Minibinder variants against a Sphingomonadaceae winged helix-turn-helix transcriptional regulator

Target sequence: MSPEGTLEHREHPADVLSLVEKRWLLRIVDALSNGPLRFSDIRRRLPGISAKMLTLRLTEMQALALIEMVVPSRPEVRAYELTMRGQMLHRVVKSVRELEQGGLIVDRKTEDPSAPVRRPAGRLRS

Starting binder sequence: MPPPHRLTLEDIDRQVVDYMDRYGDRPDPFTTPEARRYVARALRRHGVLFTDDELERLYEELAAQ

All structures and effects described here came from computational prediction and may not match real binding.

The double mutation D25S/F30E was expected to reduce affinity relative to the starting design, which served as the reference. Both positions lay in the binder's loop after helix 1. Asp25 had formed a salt bridge with target Arg78, whereas Ser25 hydrogen-bonded to target Gln62 and, through its backbone, Tyr80. Phe30 had rested against target Ala51, Lys52 and Thr55, but Glu30 only grazed Lys52. Target Thr55 also exchanged binder Asp28 for Met20 as a partner. The two mutations' effects could not be separated.

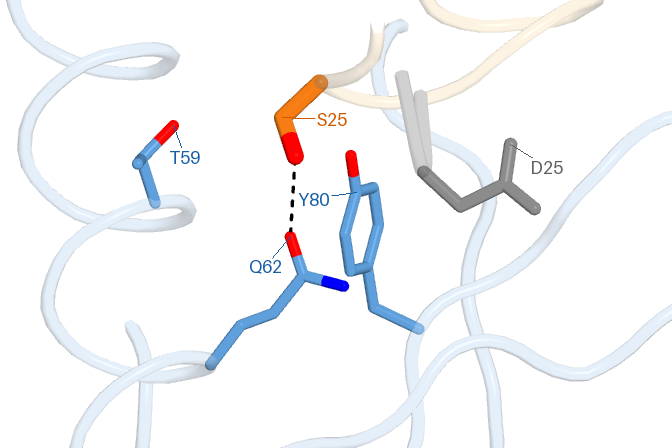
D25S near target Thr59, Gln62 and Tyr80, with the old binder laid onto the new pose, the old side chain gray, the new one orange and target residues blue. In every panel, a dashed line is a polar contact in that particular model; the description keeps to bonds found in a majority of the models.

F30D alone was predicted to destabilize the complex. The short carboxylate hardly reached target Lys52, and binder Asp28 left target Thr55. New contacts from binder Met20 to target Thr55 and from the Gly24 backbone to target Tyr80 apparently did not make up for the missing ring.

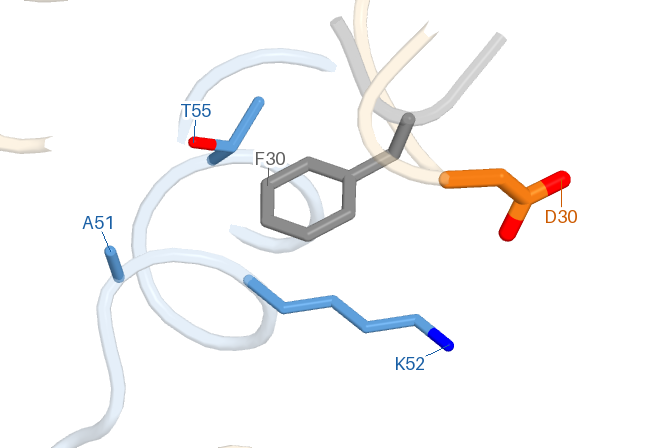
F30D with target Ala51, Lys52 and Thr55.

Lower affinity was expected for D13N, in binder helix 1. Asp13 had formed a salt bridge with target Arg43, while Asn13 only brushed Arg43 and Ala51. Since the two side chains are similar in size, the lost charge was the likely cause.

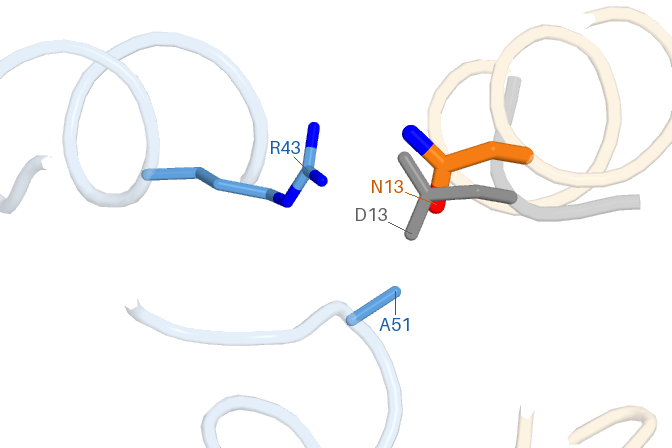
D13N with target Arg43 and Ala51.

F30Q was predicted to make the complex less stable. Gln30 held no lasting contact with the target, and binder Asp28 again lost target Thr55. A neutral polar side chain thus seemed no substitute for the ring either.

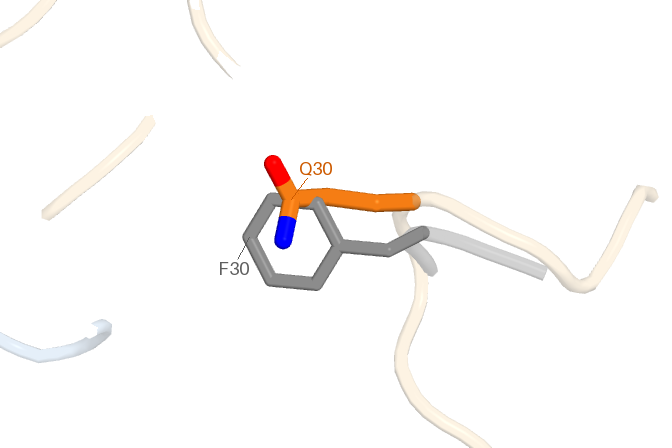
F30Q, with the old binder laid onto the new pose and no target residue near enough to draw.

Together, V17A/D52P were expected to reduce affinity. In binder helix 1, Ala17 still lay against target Phe39 and Ser40, as valine had. Binder Val16 and Asp13 gained contacts with target Ala51, while Asp21 stopped packing on target Ser40. Binder position 52, in helix 3, had no consistent target contact before or after. The smaller alanine or a proline disturbing the helix could each have been responsible.

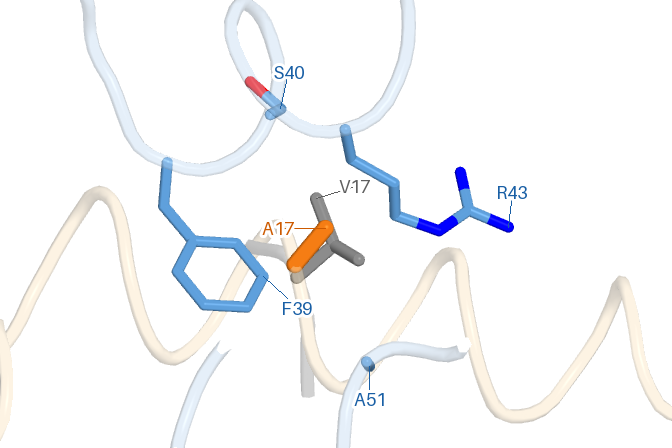
V17A with target Phe39, Ser40, Arg43 and Ala51.

With F30L, the prediction was a destabilized complex. Leucine packed against target Lys52 but missed Ala51 and Thr55. The backbone of binder Ala63 gained a hydrogen bond to Lys52, and Asp28 lost target Thr55. Hydrophobicity alone appeared insufficient, perhaps because a flat ring spans more of this helical surface.

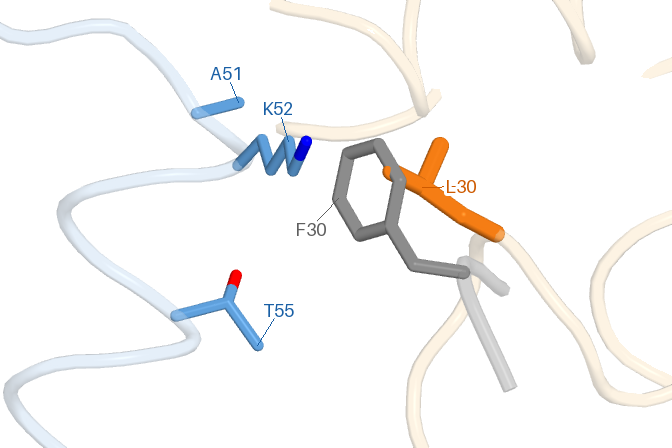
F30L with target Ala51, Lys52 and Thr55.

A64W, at the end of binder helix 3, was expected to lower affinity. Neither alanine nor tryptophan engaged the target steadily, so the contacts offered no explanation.

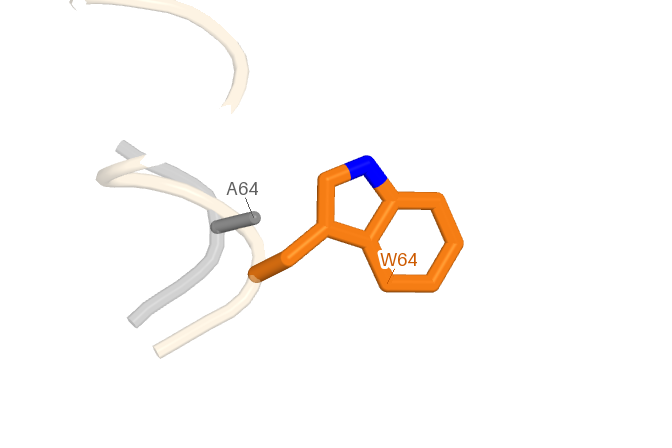
A64W, with the old binder laid onto the new pose and no target residue within drawing range.

M20R/A63Y was predicted to destabilize the complex severely. Binder Met20, in helix 1, had packed against target Phe39, and Ala63, in helix 3, against target Lys52. The variant could not be placed reliably on the target. A charge beside Phe39 or added bulk beside Lys52 might have interfered, but neither was tested alone.

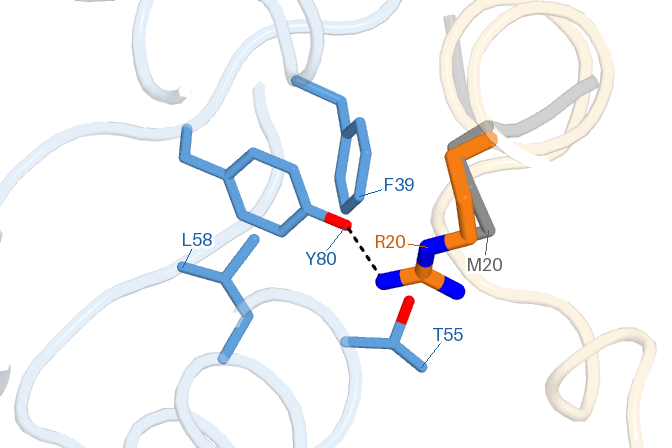
M20R with target Phe39, Thr55, Leu58 and Tyr80.

D25V was expected to enhance affinity and became the reference. The binder loop gave up its salt bridge to target Arg78. Instead, Val25 nestled against target Phe39, Thr55, Leu58 and Thr59, with a backbone hydrogen bond to Tyr80. Target Thr55 gained binder Met20 and lost Phe30. Covering this largely nonpolar patch was probably worth more than the ion pair. The earlier Ser25 had made the same backbone bond without this packing.

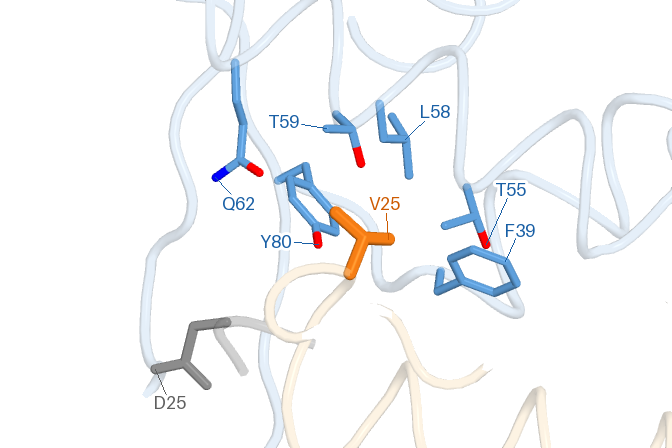
D25V with target Phe39, Thr55, Leu58, Thr59, Gln62 and Tyr80, the old binder laid onto the new pose.

Against this reference, D13S was expected to reduce affinity sharply. Serine could not form a salt bridge with target Arg43, and no dependable binding pose emerged. Like the asparagine variant, this suggested that the negative charge helped anchor helix 1.

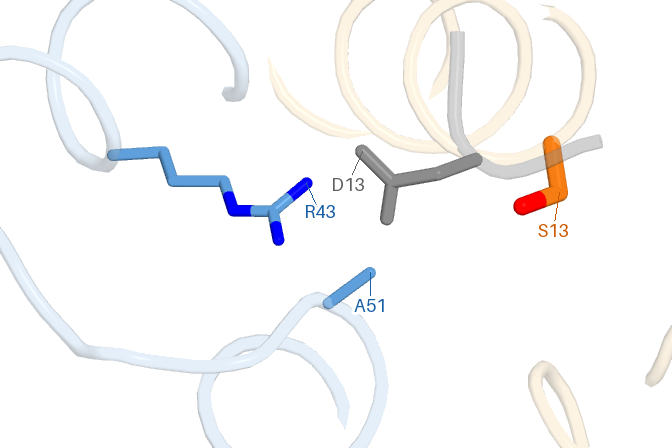
D13S with target Arg43 and Ala51, the variant laid onto the earlier design's pose.

F30E, now without D25S, was predicted to destabilize the complex greatly. Phe30 had still covered target Ala51 and Lys52, but glutamate made only glancing contact with the lysine, while binder Ala63 gained a backbone hydrogen bond to it. Despite its charge, Lys52 seemed more useful as a packing surface than as a partner for an acid here.

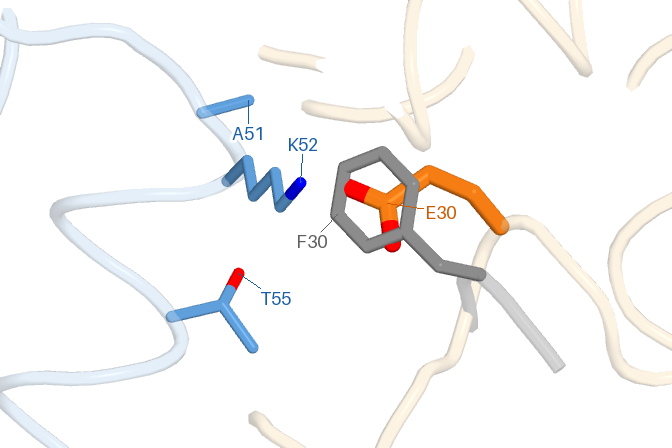
F30E with target Ala51, Lys52 and Thr55.

A large drop in affinity was expected from Y23D, at the end of binder helix 1. Tyr23 had only skimmed target Met69 and Arg78, yet the aspartate variant had no reliable pose. Such light contacts explained little, although the ring may have supported the binder's own structure.

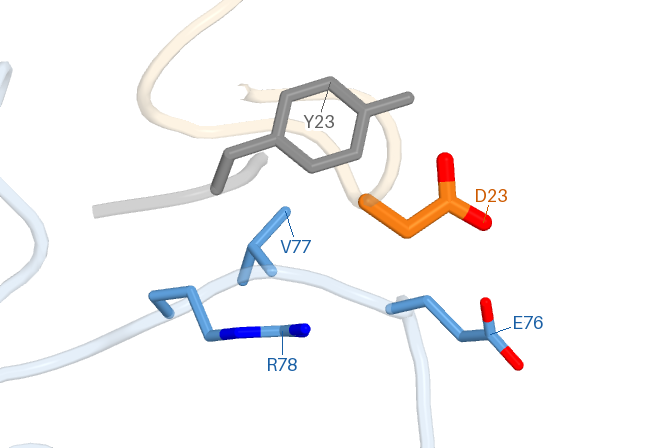
Y23D with target Glu76, Val77 and Arg78, the variant laid onto the earlier design's pose.

Y23F was predicted to stabilize the complex, and it joined Val25 in the reference. Phe23 lightly touched target Arg78 and no longer reached Met69. No new contact accounted for the gain, but the two variants at this position suggested that the ring was useful and the hydroxyl unnecessary.

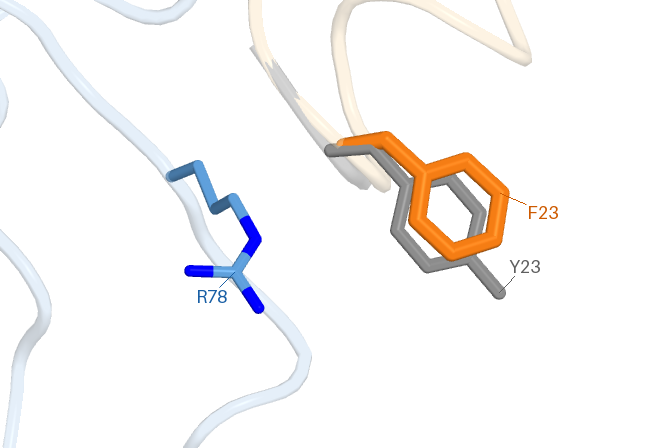
Y23F with target Arg78.

For V17T, affinity was expected to fall. Binder Val17 had by then been packing against target Phe39, Ser40 and Arg43. Threonine kept the first two and hydrogen-bonded to Arg43 instead. With shape nearly unchanged, a hydroxyl was presumably less suitable than a methyl group in this partly nonpolar site.

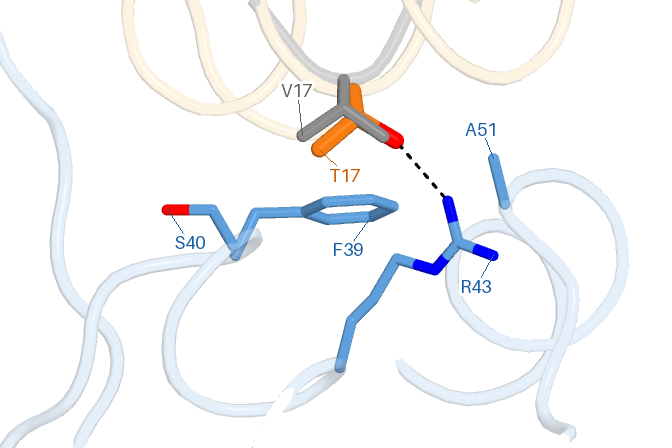
V17T with target Phe39, Ser40, Arg43 and Ala51.

The pair F30Y/Q65R was predicted to destabilize the complex strongly. In the reference, binder Phe30 had regained target Thr55. Tyr30 lost it, kept Ala51 and Lys52, and hydrogen-bonded to the Lys52 backbone. At the binder's C-terminus, Arg65 lacked the faint contact Gln65 had made with target Ser50, and elsewhere binder Val17 stopped packing on target Arg43. The loss could not be assigned to either mutation.

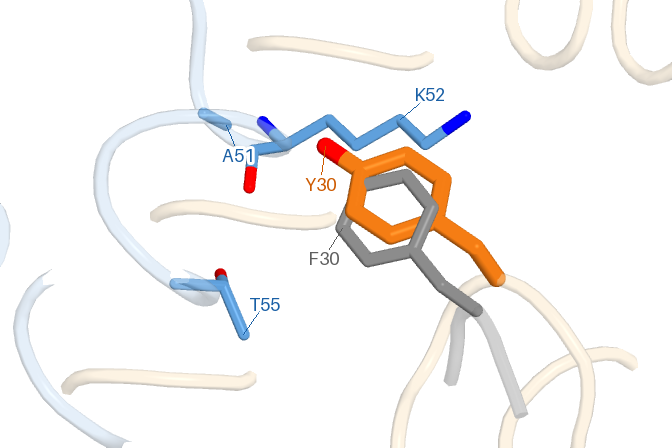
F30Y with target Ala51, Lys52 and Thr55.

R26E/R36K was expected to enhance affinity, and both mutations were kept. In the binder loop, Arg26 had packed against target Thr59, which Glu26 scarcely touched. Position 36, in binder helix 2, had no persistent target contact in either form. Binder Val25 recovered its packing on target Thr59 and lost side-chain packing on Tyr80, while Asp28 left target Thr55. The loop may have settled differently, but these shifts did not clearly explain the gain, and neither mutation was isolated.

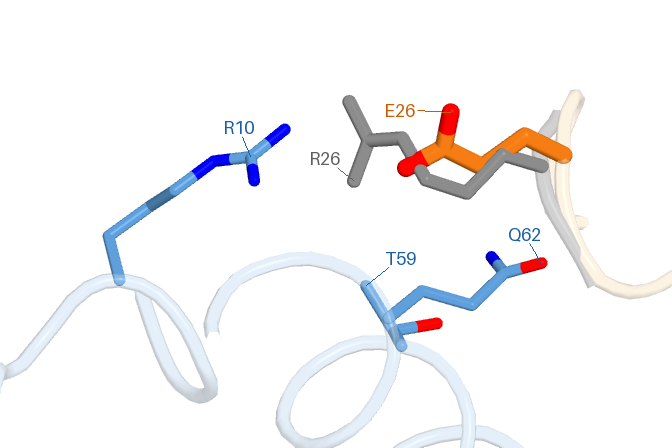
R26E with target Arg10, Thr59 and Gln62.

This variant, carrying Y23F/D25V/R26E/R36K, was the best overall. Its interface was modelled with confidence, and it was expected to enhance affinity greatly over the starting design.

Final binder sequence: MPPPHRLTLEDIDRQVVDYMDRFGVEPDPFTTPEAKRYVARALRRHGVLFTDDELERLYEELAAQ

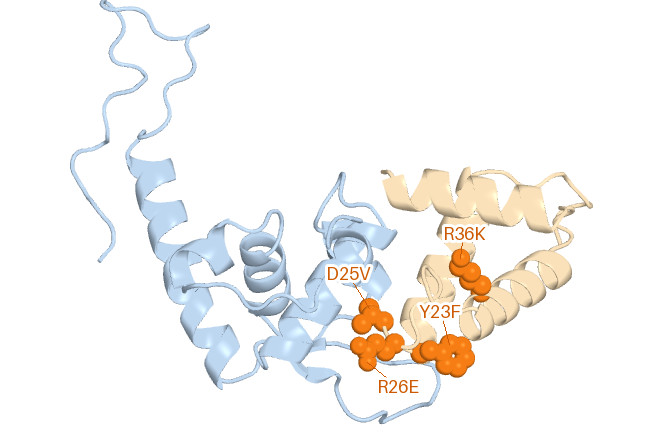
The final complex, with the target pale blue, the binder pale orange and side chains that differ from the start as orange spheres.

The predictions favored nonpolar packing around target Phe39, flanked by charged anchors. On the binder, this meant valine at 25 against target Phe39, Thr55, Leu58 and Thr59, with its backbone bonded to Tyr80, alongside Val17 and Met20. Position 13 called for an acid facing target Arg43. Position 30 did best with phenylalanine over target Ala51 and Lys52, with binder Ala63 also against that lysine, and position 23 favored phenylalanine despite little direct contact. Binder Asp21 paired with target Arg38 and hydrogen-bonded to Ser40 and the Phe39 and Ser40 backbones, while the Arg22 backbone bonded to target Arg78, although neither binder residue was varied.

The predictions argued against removing the charge at binder position 13, adding a hydroxyl at 17, placing an acid at 23 or tryptophan at 64, and replacing Phe30 with an acid, an amide or leucine. At positions 17 and 25, they preferred a well-fitting nonpolar side chain even to a hydrogen bond or salt bridge with a target arginine.